# Fitting a helical minibinder to the sheet of an SRPBCC protein

An exposed β-sheet poses an awkward chemical problem: a binder must cover its hydrophobic side chains while accommodating the charges and backbone groups around them. The target here, an SRPBCC family protein from Arthrobacter, presented such a surface to an 82-residue minibinder.

Target sequence: MPWFRSKRNGPSGVPSLFTVRNSRVVPAEPHAVWNLIRPAEKARLLNSDIVQTFSAPAQPEVGGAIECFLAVVDGEEQFSAIVVLEEIENRLAVVRNWGSHDPLSRQEYHLAPSGEGTELTLISFFSHGPDAPVSLEKHQAGHHAWNEEYLTAVERYFTGV

Starting binder: NRRRQRRLIEAILRRGMKLVRQAERKGVDPEEVEELKEEFEAIEDELDDEDFDFDAEEFEEMLDDVMDIFIELMKAFYRARR

All structures and binding outcomes below are predictions, with no affinity measurements behind them.

At the start, the binder's third helix laid Leu63, Met67, Phe70, Ile71, Met74 and Tyr78 across a target patch that included Ile66, Phe79 and Trp98. Binder Glu60 and Asp64 formed salt bridges with target Arg96. From the first helix, Leu8 and Ile12 touched the sheet, and Arg15 reached the target backbone at Ala56 and Gly64.

Each variant was made from, and compared with, the baseline, meaning the best design up to that point.

## 1. A56T, L63M and Y78V

Together, A56T, L63M and Y78V were predicted to be neutral. Binder position 56 made no lasting contact, and Met63 rested on target Trp98 as leucine had. Val78 kept the tyrosine's contacts with target Leu70 and Phe79 but no longer reached Glu77. Preserving the hydrophobic contacts may have been enough. The starting design remained the baseline.

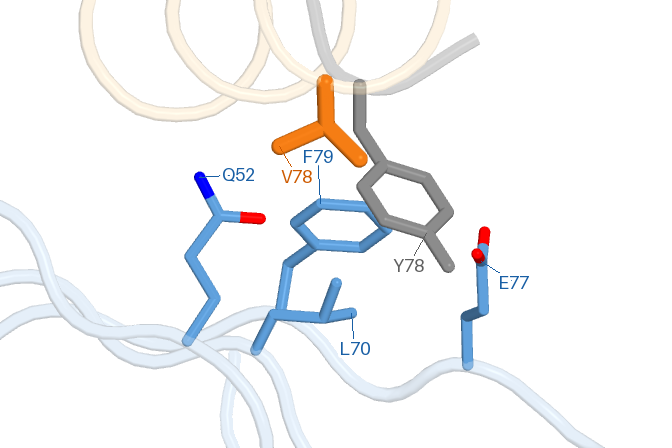
Y78V is shown near target Leu70, Glu77 and Phe79, with the old side chain gray, the new one orange and target residues blue. In every panel, a dashed line is a polar contact in that particular model; only those that persist from model to model count as bonds in the text.

## 2. R15H

Predicted affinity was higher with R15H, in the first helix. Histidine still lay against target Ala56, Pro57 and Ile66 and hydrogen-bonded to the Gly64 backbone, although the bond to Ala56 was lost. Binder Leu8 also gained contact with target Gly63. A compact ring may suit this edge of the sheet better than a long, flexible arginine. R15H was carried forward.

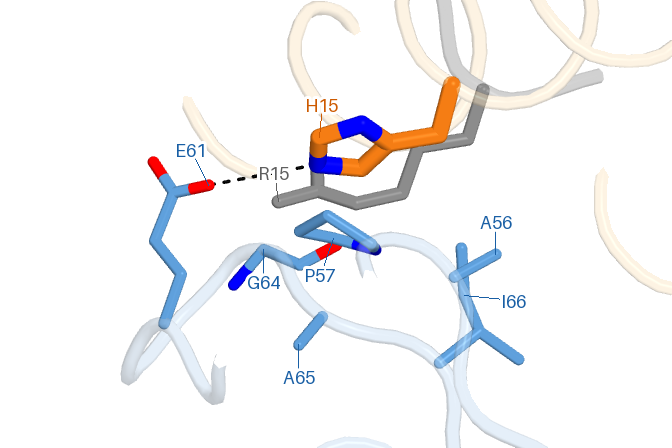
R15H is shown with target Ala56, Pro57, Gly64 and Ile66.

## 3. L8E

L8E was computed to be unfavorable. Leucine had covered target Gly63 and Val83, whereas glutamate paired with target Arg96 in a shifted binding pose. Binder Asp64 lost its own salt bridge to Arg96 and its hydrogen bond to Trp98, and His15 left target Ala56. The new ion pair apparently did not repay the interactions it displaced, and Leu8 stayed.

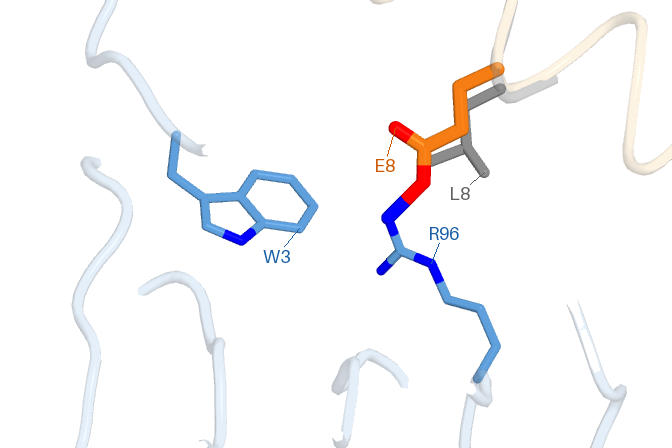
L8E is shown near target Trp3 and Arg96, with the old binder superimposed on the new pose.

## 4. E60W, L63V and D64W

The combination of E60W, L63V and D64W was predicted to be strongly deleterious and was discarded. The complex could not be modelled reliably, so the new contacts are unknown. In the baseline, the acids had paired with target Arg96, while binder Leu63 and Asp64 engaged target Trp98. Replacing those charges with bulky rings was a plausible cause, though the shorter valine may have contributed.

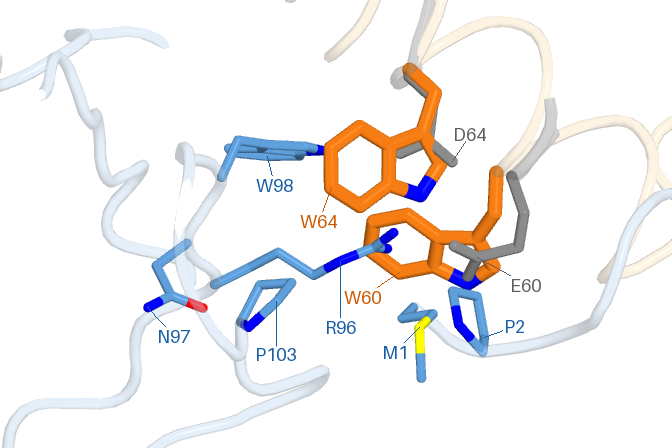
D64W and E60W are shown near target Arg96 and Trp98, with the variant superimposed on the earlier pose.

## 5. H15Y, F70M and I71M

With H15Y, F70M and I71M, predicted affinity was lower. Binder His15 had fitted beside target Ala56 and Pro57, Phe70 against Ile66, and Ile71 against Trp98. No dependable binding geometry emerged for their replacements, leaving the responsible mutation unidentified. The baseline was unchanged.

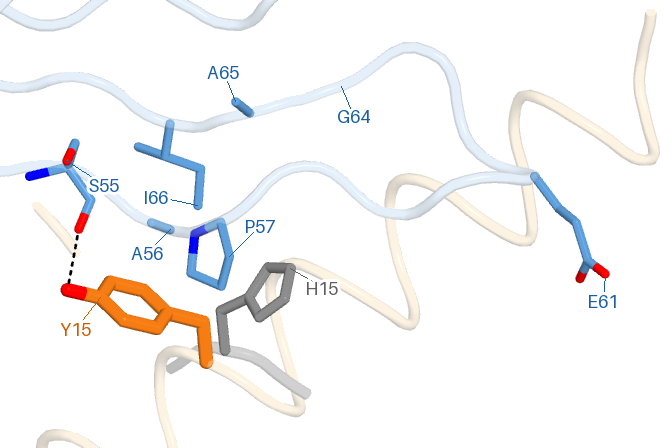
H15Y is shown with target Ala56, Pro57, Glu61 and Ile66.

## 6. R14Q, E60D and D68Y

R14Q, E60D and D68Y were jointly predicted to be beneficial, and all entered the baseline. The shorter Asp60 preserved the salt bridge with target Arg96, while binder positions 14 and 68 had no persistent target contact before or after. Elsewhere, binder Leu19 settled against target Phe54. That added hydrophobic contact may have helped, but it could not be traced to any one mutation.

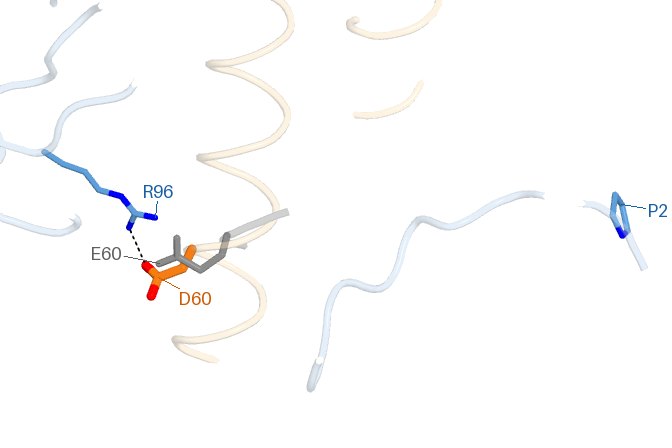
E60D is shown beside target Pro2 and Arg96.

## 7. G16S, E46V and M74R

Introducing G16S, E46V and M74R was predicted to be harmful. Binder positions 16 and 46 did not engage the target. Met74 had lain against target Cys68 and Phe79; arginine instead touched Phe54 and Phe79, and binder Leu19 lost its hold on Phe54. Placing a charge among these nonpolar groups probably carried a cost for shedding water, although M74R was not tested alone. The variant was set aside.

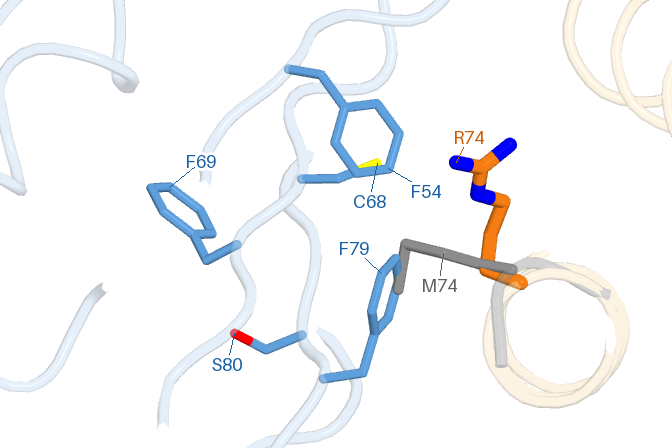
M74R is shown among target Phe54, Cys68 and Phe79.

## 8. E32R

E32R left predicted affinity essentially unchanged and was not adopted. This position lay on the binder's second helix, where neither glutamate nor arginine engaged the target. Even a charge reversal can matter little away from the interface.

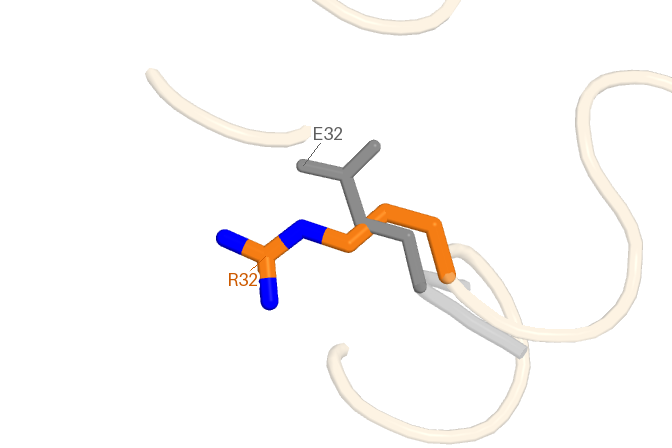
E32R is shown with no target residue near enough to draw.

## 9. L8H

Predicted affinity fell with L8H. Histidine stayed next to target Gly63 but gave up leucine's contact with Val83. A flat, polar ring was probably a poorer partner for that valine than an aliphatic side chain. The baseline kept its leucine.

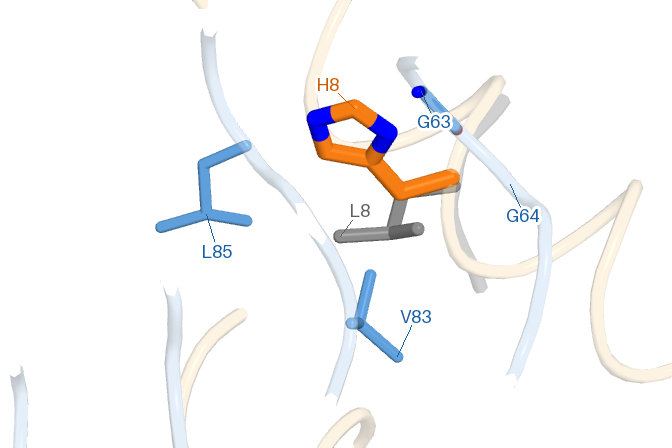
L8H is shown with target Gly63, Gly64, Val83 and Leu85.

## 10. L8E, L19N and M74R

The variant carrying L8E, L19N and M74R was computed to be unfavorable and was dropped. Binder Glu8 lost touch with target Gly63 and Val83, Asn19 only grazed Phe54, and Arg74 met Phe54 in place of Cys68 and Phe79. Each mutation put a polar or charged group where a hydrophobic one had been. L8E had already lowered predicted affinity alone, so the share of the others remained uncertain.

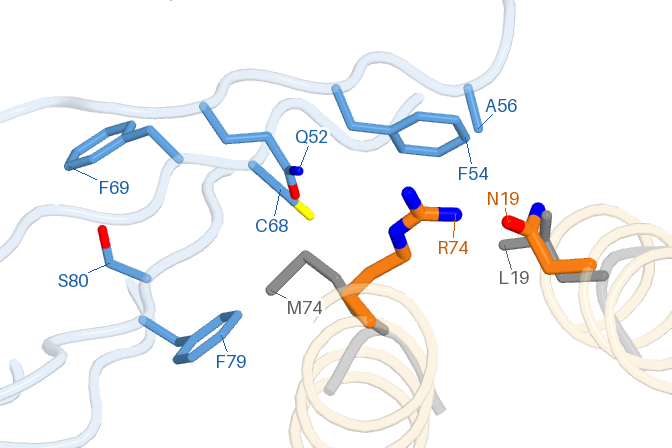
M74R and L19N are shown near target Phe54, Ala56, Cys68 and Phe79.

## 11. E57S, F70I and I71T

Predicted affinity was much lower with E57S, F70I and I71T, and none was kept. Binder Glu57 had merely brushed target Arg8 and Asn9, but Phe70 had covered Ile66, and Ile71 had met Ala81 and Trp98. The variant could not be placed on the target with confidence. Loss of hydrophobic bulk at the middle of the interface is therefore only a tentative explanation.

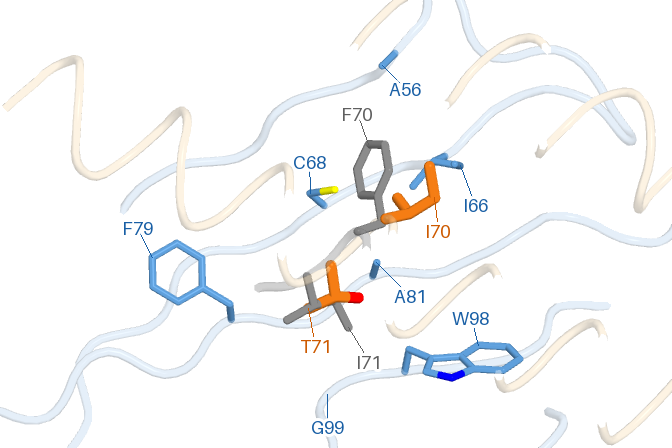
I71T and F70I are shown with target Ile66, Phe79, Ala81 and Trp98.

## 12. I12V, E46V and I69N

I12V, E46V and I69N were predicted to be harmless as a set, but offered no advantage. Binder Val12 still reached target Ile66, and positions 46 and 69 remained without a steady partner. Binder Ile71 gained contact with target Ser80, and Arg81 a hydrogen bond to Gln52, a reminder that added contacts need not improve a design. The baseline stood.

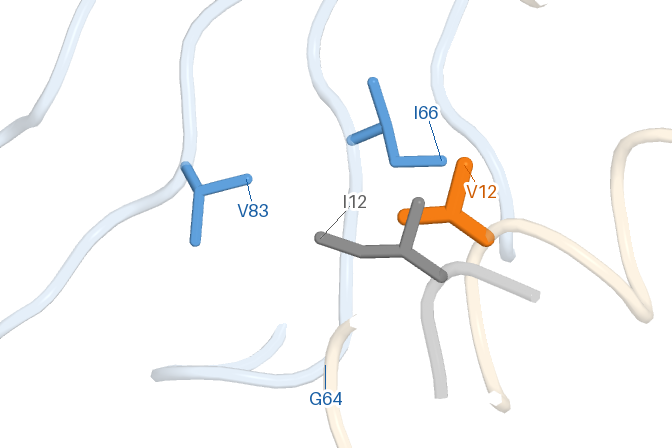
I12V is shown with target Gly64, Ile66 and Val83.

## 13. L8F

L8F was predicted to be deleterious. Phenylalanine retained the contacts with target Gly63 and Val83 and added Leu85, so the contacts alone did not explain the result. Alongside the glutamate and histidine variants, it suggested that shape mattered here as well as hydrophobicity. Leu8 was again retained.

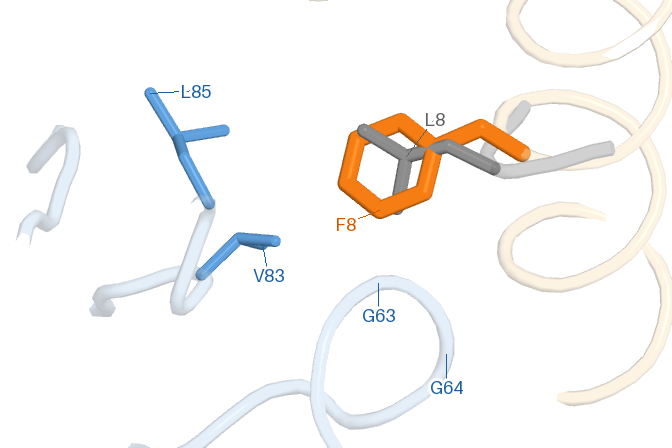
L8F is shown beside target Gly63, Val83 and Leu85.

## 14. I12V, G16S and I71L

Combining I12V, G16S and I71L was computed to be favorable, and this variant became the baseline. Binder Val12 touched target Gly64 and Val83 as well as Ile66, which Ser16 also skimmed. Leu71 stayed on target Trp98 and exchanged Ala81 for Phe79 and Ser80. Moving the side chain's branch point may have improved the fit. I12V and G16S had appeared earlier without a gain, but with different companions, so I71L could not take sole credit.

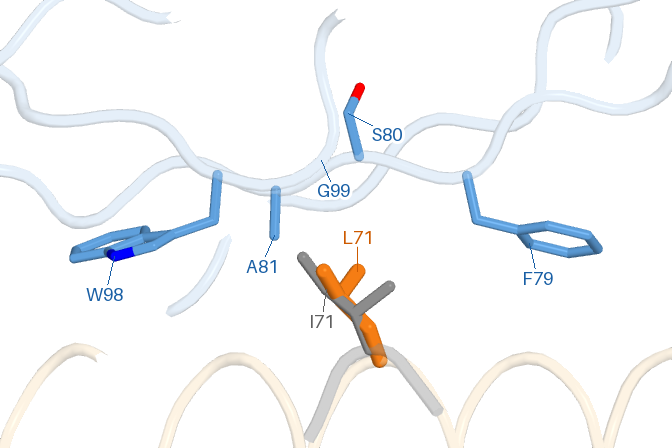
I71L is shown with target Phe79, Ser80, Ala81 and Trp98.

## 15. L8I, V12I and L63R

A large drop in predicted affinity followed L8I, V12I and L63R. Binder Ile8 touched target Gly63, where leucine had been only loosely seated, and Ile12 kept Ile66 and Val83 but lost Gly64. Arg63 still lay on target Trp98, yet brought its positive charge close to target Arg96. The binder shifted, parting its Leu19 from Phe54 and ending the packing of its Asp60 against Arg96. Repulsion was a likely contributor, although the mutations were not separated. None was carried forward.

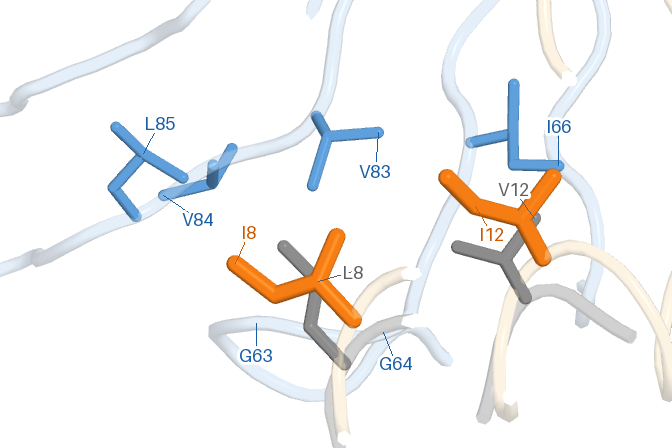
L8I and V12I are shown with target Gly63, Gly64, Ile66 and Val83.

## 16. A11K

A11K, in the first helix, was predicted to be helpful. Alanine had scarcely reached the target loop at Gly63 and Gly64. Lysine extended along Gly64 and formed a salt bridge with target Glu61, probably benefiting from both its length and its charge. Binder Leu19 also gained target Ala56, while Val12 lost Gly64 and Met67 lost Val83. Lys11 joined the baseline.

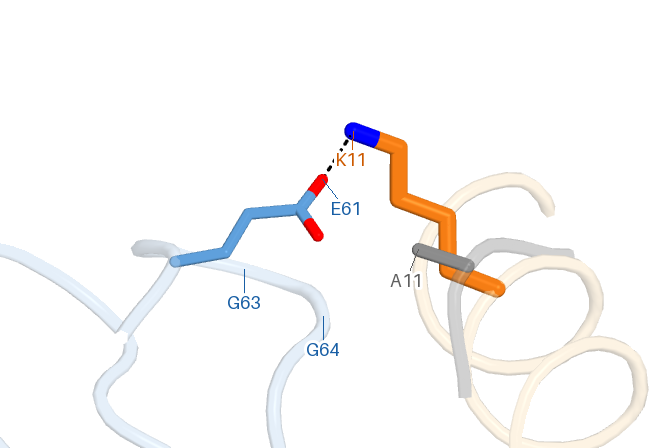
A11K is shown with target Glu61, Gly63 and Gly64.

## 17. R4K

The effect of R4K was predicted to be neutral. Binder Arg4 had made only glancing contact with target Glu86, and lysine made none that persisted. Binder Leu19 also slipped from target Ala56 without apparent cost. Swapping one positive residue for another at the rim seemed to matter little, and Arg4 stayed.

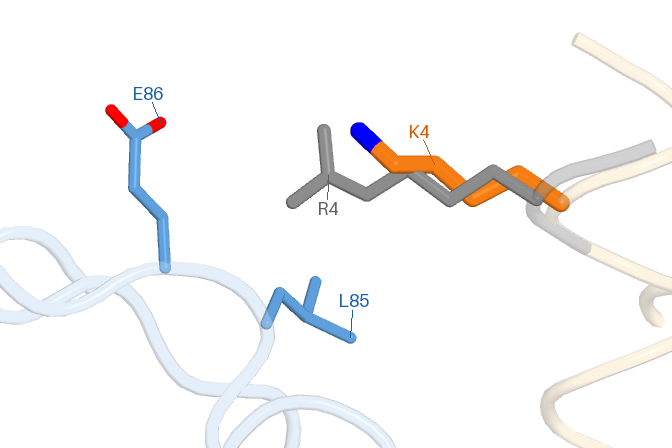
R4K is shown near target Leu85 and Glu86.

## What the target wants from a binder

The best design was variant 16, which carried A11K, I12V, R14Q, R15H, G16S, E60D, D68Y and I71L. Its predicted affinity was far higher than that of the starting binder, and its interface was modelled with confidence.

Final binder: NRRRQRRLIEKVLQHSMKLVRQAERKGVDPEEVEELKEEFEAIEDELDDEDFDFDAEEFDEMLDDVMYIFLELMKAFYRARR

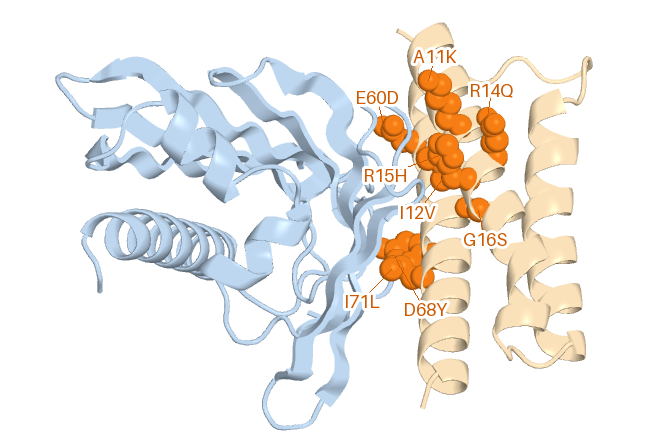
The whole final complex is shown with the target pale blue, the binder pale orange and the side chains that differ from the start as orange spheres.

The predictions favored a hydrophobic face on the binder's third helix. Leu63, Met67, Tyr68 and Leu71 gathered around target Trp98, Phe70 covered target Ile66, and Met74 met target Phe54 and Cys68. Binder Tyr78 extended the face to target Leu70 and Phe79. Methionine at 63 and valine at 78 were tolerated together. Complementary charges flanked this face, with binder Asp60 and Asp64 at target Arg96 and the untested Arg82 at target Glu77.

On the first helix, the predictions favored leucine at 8, lysine at 11 to reach target Glu61, and histidine at 15, which finally lay against target Ala56 and Pro57 and hydrogen-bonded to Glu61. These preferences had the clearest support because they came from single mutations. Aliphatic residues at 12 and 19 completed the surface.

The predictions argued against glutamate, histidine or phenylalanine at binder position 8. Less directly, from combined mutations, they argued against replacing the acids at 60 and 64 with bulky aromatics, placing arginine at 63 or 74, and stripping hydrophobic bulk from 70 and 71. Overall, they favored closely fitted nonpolar side chains over the sheet, with charges at the rim where an opposite charge lay within reach.